# Editing a nanobody against TusA

Our target is the sulfurtransferase TusA from Litorivicinus lipolyticus.

Here is its sequence: MIIGMIDSEQGTKTLNTHGTWCPEPISLLSEAIDSMAPGQQIQLLCSDPAALRDVPKYCAALGHRLLQTDQDSDMNSCFLIQIK

And here is the starting nanobody, numbered sequentially rather than by an antibody scheme: QVQLVETGGGLVQAGGSLRLSCAASGRTSSISLMAWFRQAPGTEREFVALITRRGFTLYADSVKGRFVISRDNDKNMAYLQMNSLKSEDTAIYYCGAALDMLSYNVLSEEAYDYWGQGTQVTVSS

Folding the sequences together gives this model.
Amino acid sequence: MIIGMIDSEQGTKTLNTHGTWCPEPISLLSEAIDSMAPGQQIQLLCSDPAALRDVPKYCAALGHRLLQTDQDSDMNSCFLIQIK
Amino acid sequence: QVQLVETGGGLVQAGGSLRLSCAASGRTSSISLMAWFRQAPGTEREFVALITRRGFTLYADSVKGRFVISRDNDKNMAYLQMNSLKSEDTAIYYCGAALDMLSYNVLSEEAYDYWGQGTQVTVSS
Repeated sequence: MIIGMIDSEQGTKTLNTHGTWCPEPISLLSEAIDSMAPGQQIQLLCSDPAALRDVPKYCAALGHRLLQTDQDSDMNSCFLIQIK
Repeated sequence: QVQLVETGGGLVQAGGSLRLSCAASGRTSSISLMAWFRQAPGTEREFVALITRRGFTLYADSVKGRFVISRDNDKNMAYLQMNSLKSEDTAIYYCGAALDMLSYNVLSEEAYDYWGQGTQVTVSS
């Protein structure tokens, strides 16, 4: 019986959108989120600098929680998003 | 398990058109992505186009504006309409299916869990 097993065993999912340009990373993110449950987390990898503007706007508009934003280079960014 | 079968390949003159079909069977309701990749002799498989369950599409720059991917979820089919064909489009075309969009880059062949056997497209001048 699996009572009390939640969220922490599901791990963080990763969506790699390198090689795509806005709005494509957002479209892919939206599609991926459809198969995720509230409370799950997704790490979004982007190679489009516009993502730094667009991902926070998307999360705010839909109520998802943007937990962390990292920028590894002028183009590469990583976002940790918790699904609402 | 999902099985994929490509059809529609053949010999065509430059400037011509072909329509490839990919029929999926098995547990098809779990398919998130369908894609076409191609491989010419001596090269790695390269991404051509993908389509998501909702109908969002992406194309490789080399085929953008000439190829159209579409999907019929009721028939478990994906199609690749190839127009204005060029000799560099000569390749074996593979249909791929992914159960989810996670972990691997969707433009990479590693993202796809199932593959067909491929169909040859040859474009002559």

Every structure and binding outcome that follows is a computational prediction, and none comes from an experiment.

## Trial 1: R54S/N105Y

We begin with R54S/N105Y, and predicted affinity falls. In the starting binder, R54 in CDR2 makes a salt bridge with target D34 and hydrogen bonds with S30 and, through backbone, E31. Binder N105, in CDR3, rests against target N16 and hydrogen-bonds to the backbone of H18.

With both replaced, the model cannot place the binder reliably. Losing those polar contacts is a plausible cause, though we cannot divide the blame between the edits. The starting design remains our baseline, the best so far, on which the next trial builds.

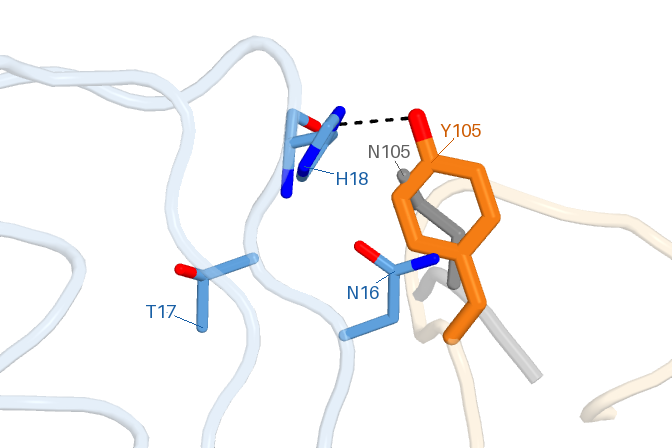
N105Y beside target N16, T17 and H18, with the old side chain in gray, the new one in orange and target residues in blue. Dashes in these pictures mark polar contacts in a single prediction; only those that persist from model to model count as bonds in the text.

## Trial 2: S103G

Next comes S103G in CDR3, which scores above the baseline. Serine and glycine make the same backbone-to-backbone hydrogen bond with target T14, but the neighbors gain: binder M101 now reaches target A32, and binder L102 meets target T14. Removing the side chain probably lets the loop settle closer. We carry S103G forward.

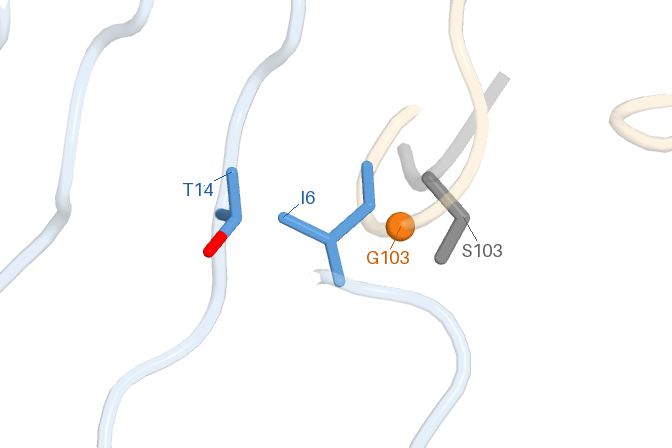
S103G with target I6 and T14.

## Trial 3: Y104F

With Y104F, one step along CDR3, predicted affinity is essentially unchanged. Either ring only grazes target N16, so the tyrosine hydroxyl seems to contribute little here. The baseline keeps its tyrosine.

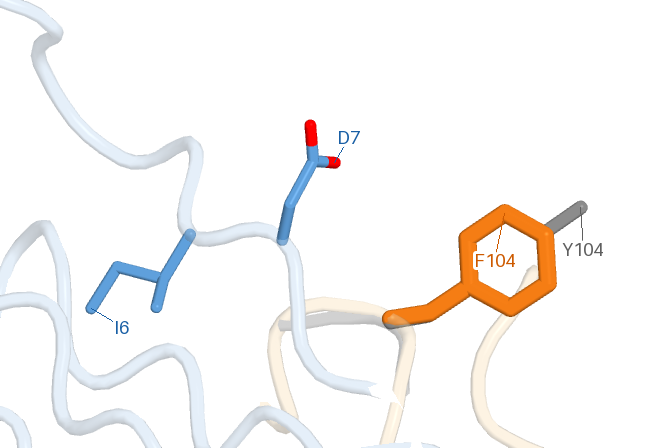
Y104F with target I6 and D7.

## Trial 4: N105S

Now take N105S, which makes the design less likely to bind, by the model. Like asparagine, serine touches target N16 and hydrogen-bonds to the H18 backbone. The difference appears elsewhere, as binder M101 loses contact with target L28. Perhaps the shorter side chain keeps its bond only by shifting the loop. We stay with asparagine.

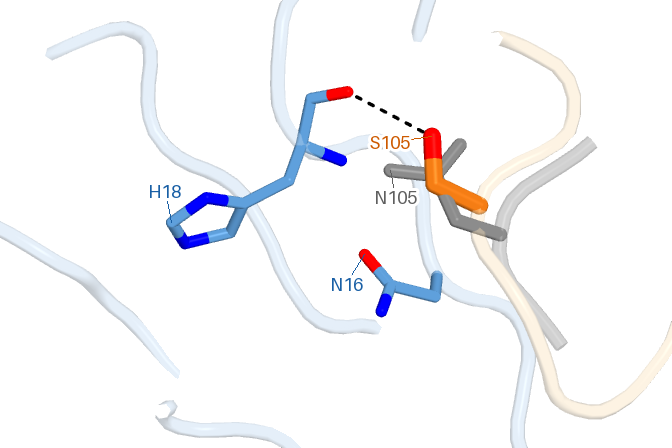
N105S beside target N16 and H18.

## Trial 5: N105A

At the same position, N105A scores far below the baseline, and no dependable binding pose emerges. Alanine's methyl group cannot hydrogen-bond, which suggests that a polar side chain reaching the backbone of target H18 helps hold CDR3 in place. The edit is dropped.

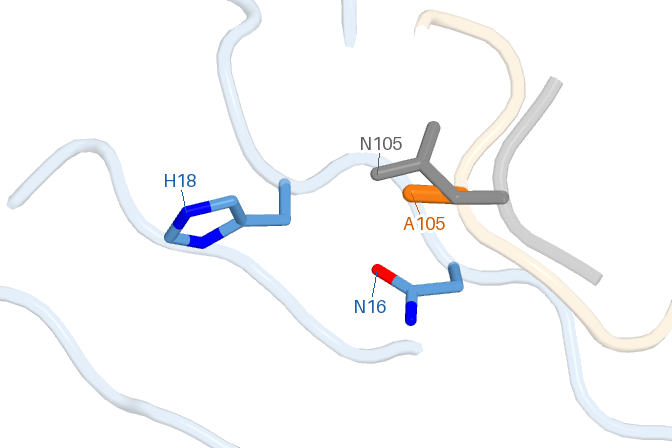
N105A beside target N16 and H18.

## Trial 6: N105M

What about N105M? Predicted affinity falls steeply, and the binder's placement becomes uncertain. Methionine offers plenty of surface to lay against target N16, but it lacks asparagine's amide. Hydrophobic bulk apparently cannot stand in for the hydrogen bond to target H18, and the baseline holds.

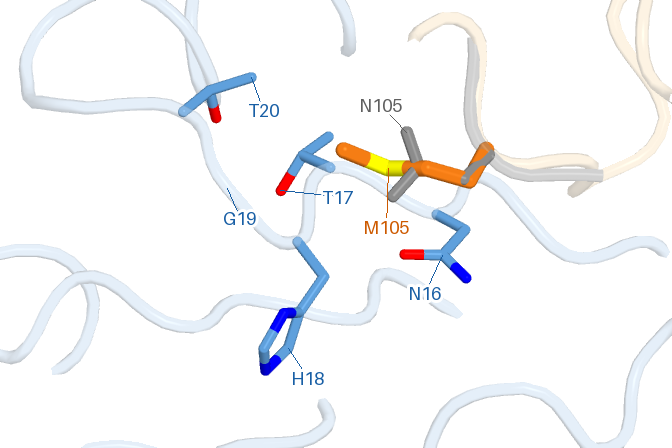
N105M, with the variant laid onto the earlier design's pose, among target N16, T17, H18, G19 and T20.

## Trial 7: L107H

Farther along CDR3, L107H leaves the design much less likely to bind, by the model. Leucine lies against target G19, where the absence of a side chain allows a close approach to the backbone. Histidine gives no trustworthy pose, so we can only infer that its rigid, polar ring suits that spot poorly. Leucine stays.

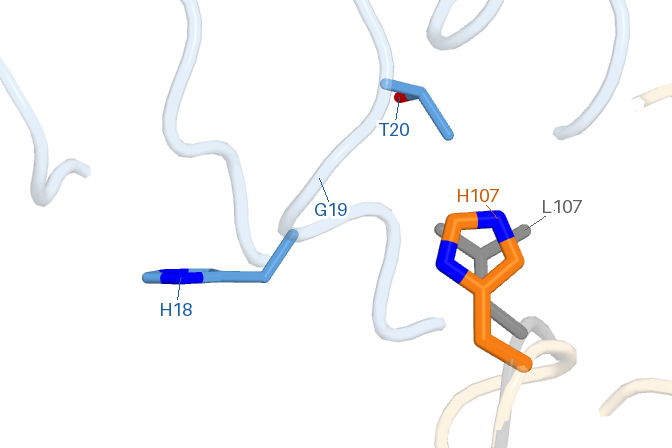
L107H with target H18, G19 and T20.

## Trial 8: T52L

Over in CDR2, T52L brings a large fall in predicted affinity. Threonine sits against E31 on the target's helix and hydrogen-bonds to it. With leucine, the model settles on no convincing complex. The likely trouble is the missing hydroxyl, perhaps compounded by extra bulk beside the glutamate. We keep threonine.

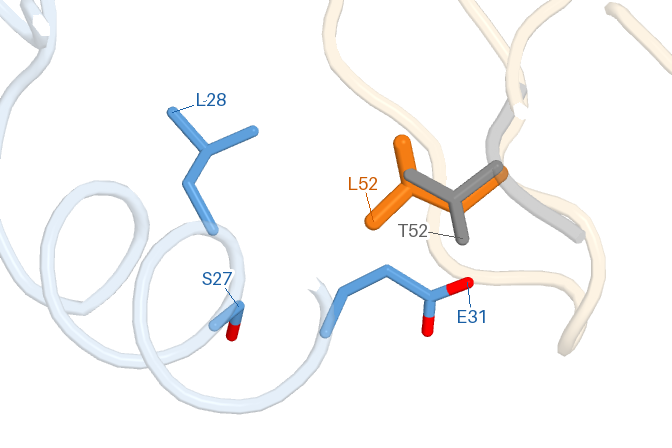
T52L with target S27, L28 and E31.

## Trial 9: F56Y/M101E

The pair F56Y/M101E scores far below the baseline. Before the edits, binder F56 in CDR2 covers target E24, S27 and L28, while binder M101 in CDR3 lies across target L28, E31 and A32. Afterward, the pose is too uncertain to read.

A glutamate at 101 would bring negative charge close to target E31 and the hydrophobic L28, which could be costly. But this trial alone cannot separate the edits, and the pair is set aside.

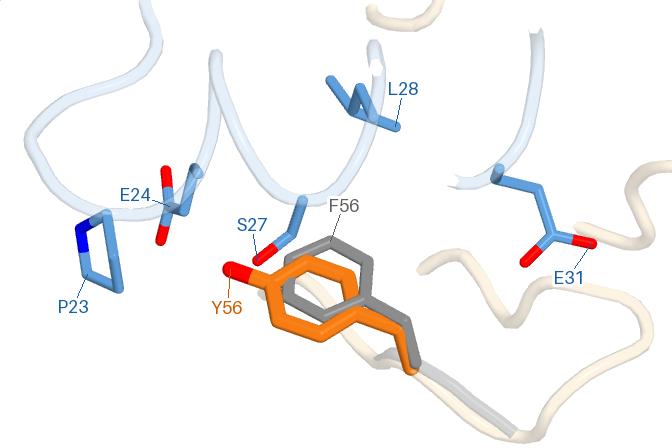
F56Y with target P23, E24, S27, L28 and E31.

## Trial 10: N105K

Back in CDR3, we have N105K, and predicted affinity falls sharply, with no reliable pose. Lysine can donate hydrogen bonds, but its charged tip sits on a long, flexible chain. Asparagine's fit against target N16 and H18 seems to depend on length and geometry as well as polarity. The baseline is unchanged.

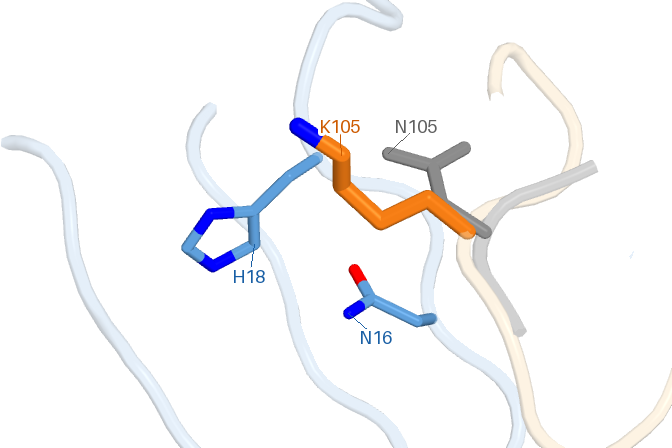
N105K beside target N16 and H18.

## Trial 11: L102T

Also in CDR3, L102T makes the design more likely to bind, by the model. Leucine touches K13, T14 and L15 on a target strand, and threonine keeps K13 and T14 while giving up L15. So the contacts do not explain the gain. One possibility is that threonine, being beta-branched, favors an extended backbone alongside that strand. L102T joins S103G in the baseline.

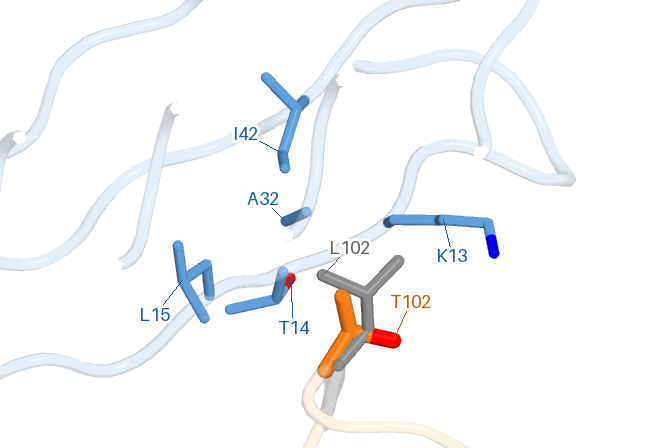
L102T with target K13, T14, L15, A32 and I42.

## Trial 12: F56Y/Y104F

Two familiar edits come together in F56Y/Y104F, and predicted affinity rises. In the current baseline, binder F56 touches only target S27, whereas tyrosine spreads across S27, L28 and E31. Binder position 104 still just brushes target N16. Elsewhere, the binder's framework residue K64 gains a salt bridge with target E24, while its R53 and R54 lose their backbone hydrogen bonds to target E31.

Since Y104F alone was neutral, F56Y is the likelier contributor, although that comparison used an earlier baseline. This also turns suspicion toward M101E in trial 9. Both F56Y and Y104F go forward.

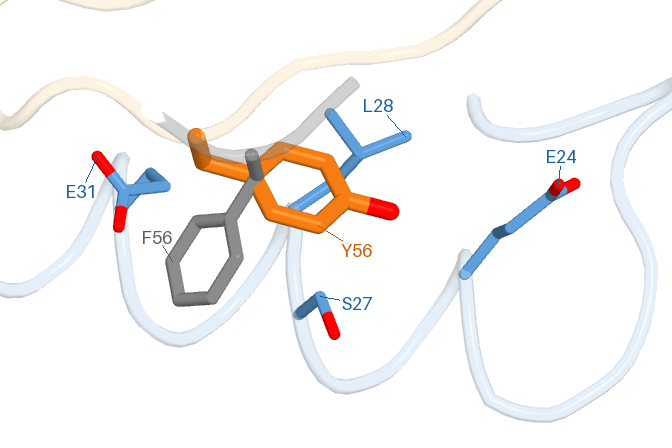
F56Y with target E24, S27, L28 and E31.

## Trial 13: R53K/Y56S

Within CDR2, R53K/Y56S scores below the baseline. Binder R53 was only skimming target S35, and its replacement makes a backbone hydrogen bond to target E31. Serine at 56, however, hardly reaches target S27 and E31 and leaves L28 behind.

Binder R54 regains its backbone bond to E31 and binder L58 picks up target T20, but the bridge from binder K64 to target E24 disappears. The lost ring may outweigh the gains, though neither edit is tested alone. Neither is kept.

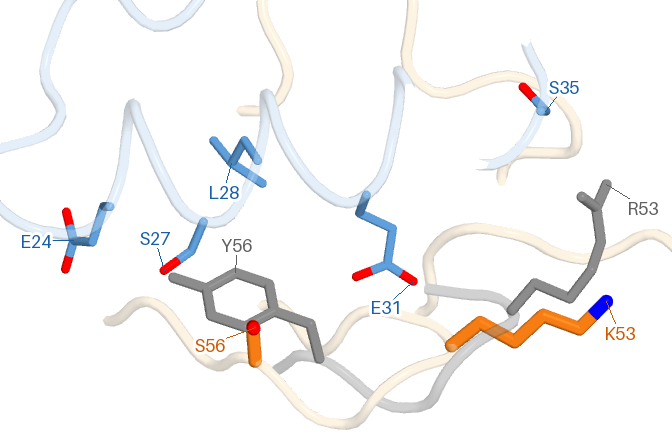
R53K/Y56S with target E24, S27, L28, E31 and S35.

## Trial 14: Y56P

With the single edit Y56P, predicted affinity falls. Tyrosine's spread over target S27, L28 and E31 shrinks to a glancing touch on E31. Binder R53 and R54 recover their backbone bonds to that glutamate, and binder L58 meets target T20, yet these do not compensate. That points to the value of the ring, although proline may also constrain the loop. Tyrosine stays.

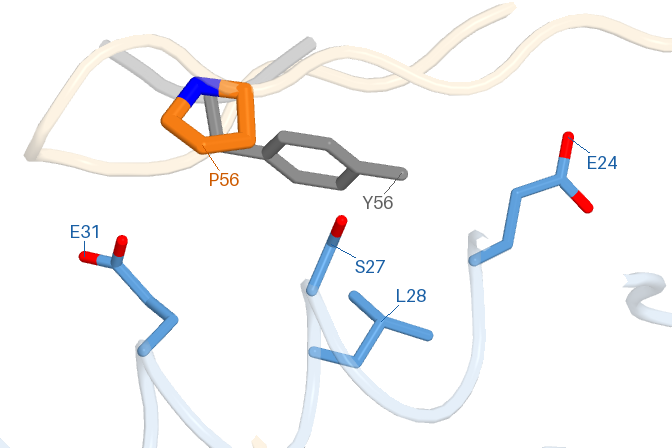
Y56P with target E24, S27, L28 and E31.

## Trial 15: T52D

Now consider T52D: by the model, this design is far less likely to bind, and it has no well-defined pose. Where threonine offered target E31 a hydrogen bond, aspartate would present another negative charge. Together with T52L, this suggests that the position needs a small hydrogen-bond donor. We retain threonine.

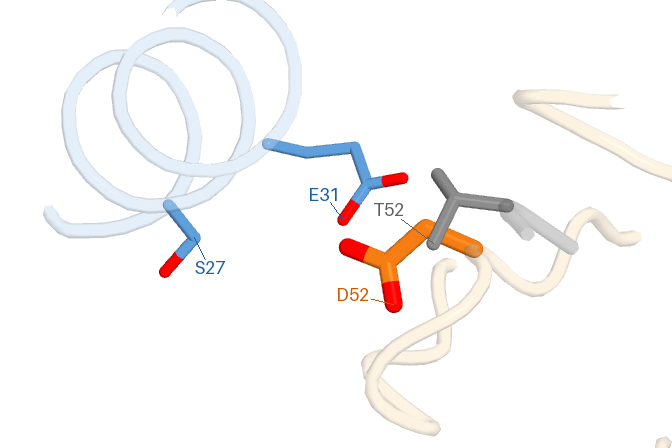
T52D beside target S27 and E31.

## Trial 16: G103M

In CDR3, G103M scores far below the baseline. Notice that the backbone hydrogen bond with target T14 survives, so the contacts leave this drop unexplained. Glycine has now outscored both serine and methionine, which may mean that space is tight or that the loop needs glycine's backbone freedom. Glycine remains.

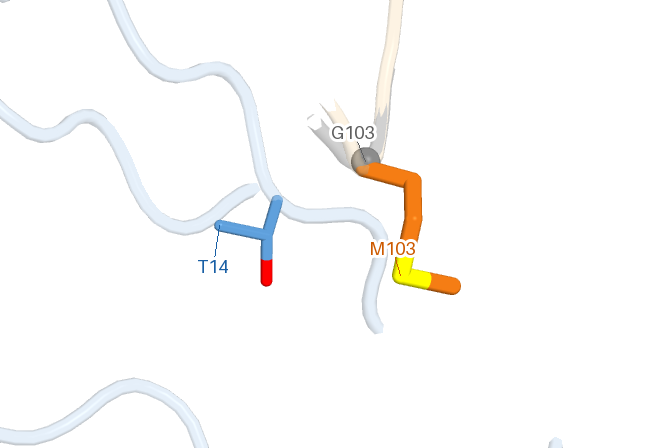
G103M beside target T14.

## Trial 17: Y56H

With Y56H in CDR2, predicted affinity falls. Histidine holds on to target S27 but loses L28 and E31. The salt bridges from binder R54 to target E31 and from binder K64 to target E24 also go. Once again, binder R53 and R54 regain backbone bonds to E31 and binder L58 reaches target T20, without making up the difference. The smaller ring seems to cover too little of the helix, and the baseline stands.

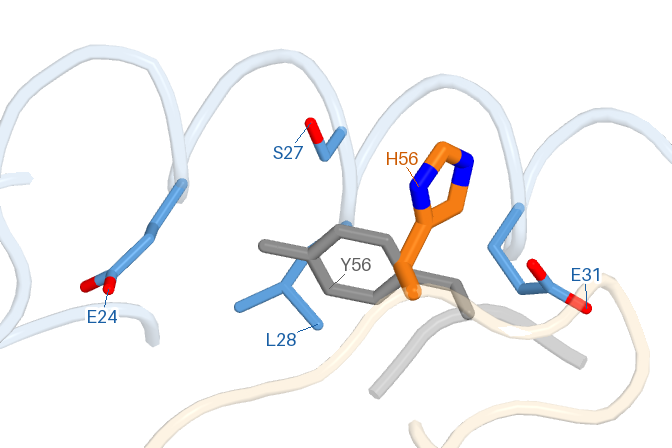
Y56H with target E24, S27, L28 and E31.

## What the predictions favor

Our best design is the one from trial 12, carrying F56Y/L102T/S103G/Y104F. Its predicted affinity is far above that of the start, though the model is only moderately confident of the interface.

Here is its sequence: QVQLVETGGGLVQAGGSLRLSCAASGRTSSISLMAWFRQAPGTEREFVALITRRGYTLYADSVKGRFVISRDNDKNMAYLQMNSLKSEDTAIYYCGAALDMTGFNVLSEEAYDYWGQGTQVTVSS

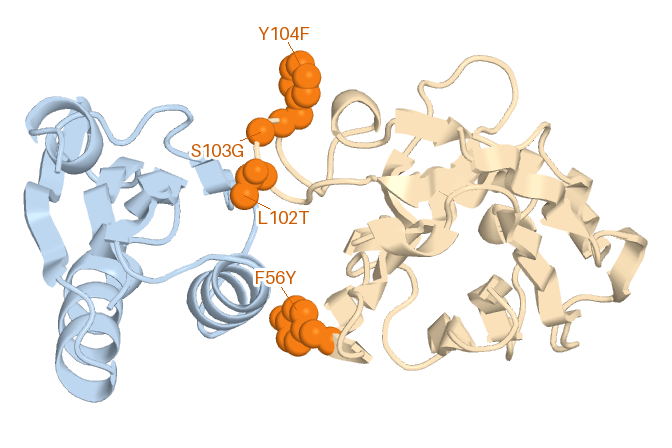
The whole final complex, with the target in pale blue, the binder in pale orange and the side chains that differ from the start as orange spheres.

So what does this target want? Along its helix, the predictions favor a small hydrogen-bond donor, threonine, at binder position 52 facing target E31, and a large aromatic ring, tyrosine, at 56 across target S27, L28 and E31. The binder's hydrophobic M101 and V106 also meet L28. Complementary charges surround these contacts: binder R54 pairs with target E31 and D34, binder K64 with target E24 and, over on the strand, binder D100 with target K13. None of those charged binder residues was edited alone.

Along the target's strand and the loop after it, the predictions favor threonine at binder position 102, glycine at 103 pairing with the backbone of target T14, asparagine at 105 bonding to the backbone of target H18, and leucine at 107 against target G19. Binder position 104 accepts either tyrosine or phenylalanine.

They disfavor leucine or aspartate at binder position 52, smaller side chains at 56, bulk at 103, histidine at 107, every replacement tried at 105 and, probably, negative charge at 101. In short, the modelled binder does best when it covers the helix, keeps acidic groups away from target E31 and lays a compact CDR3 against the strand.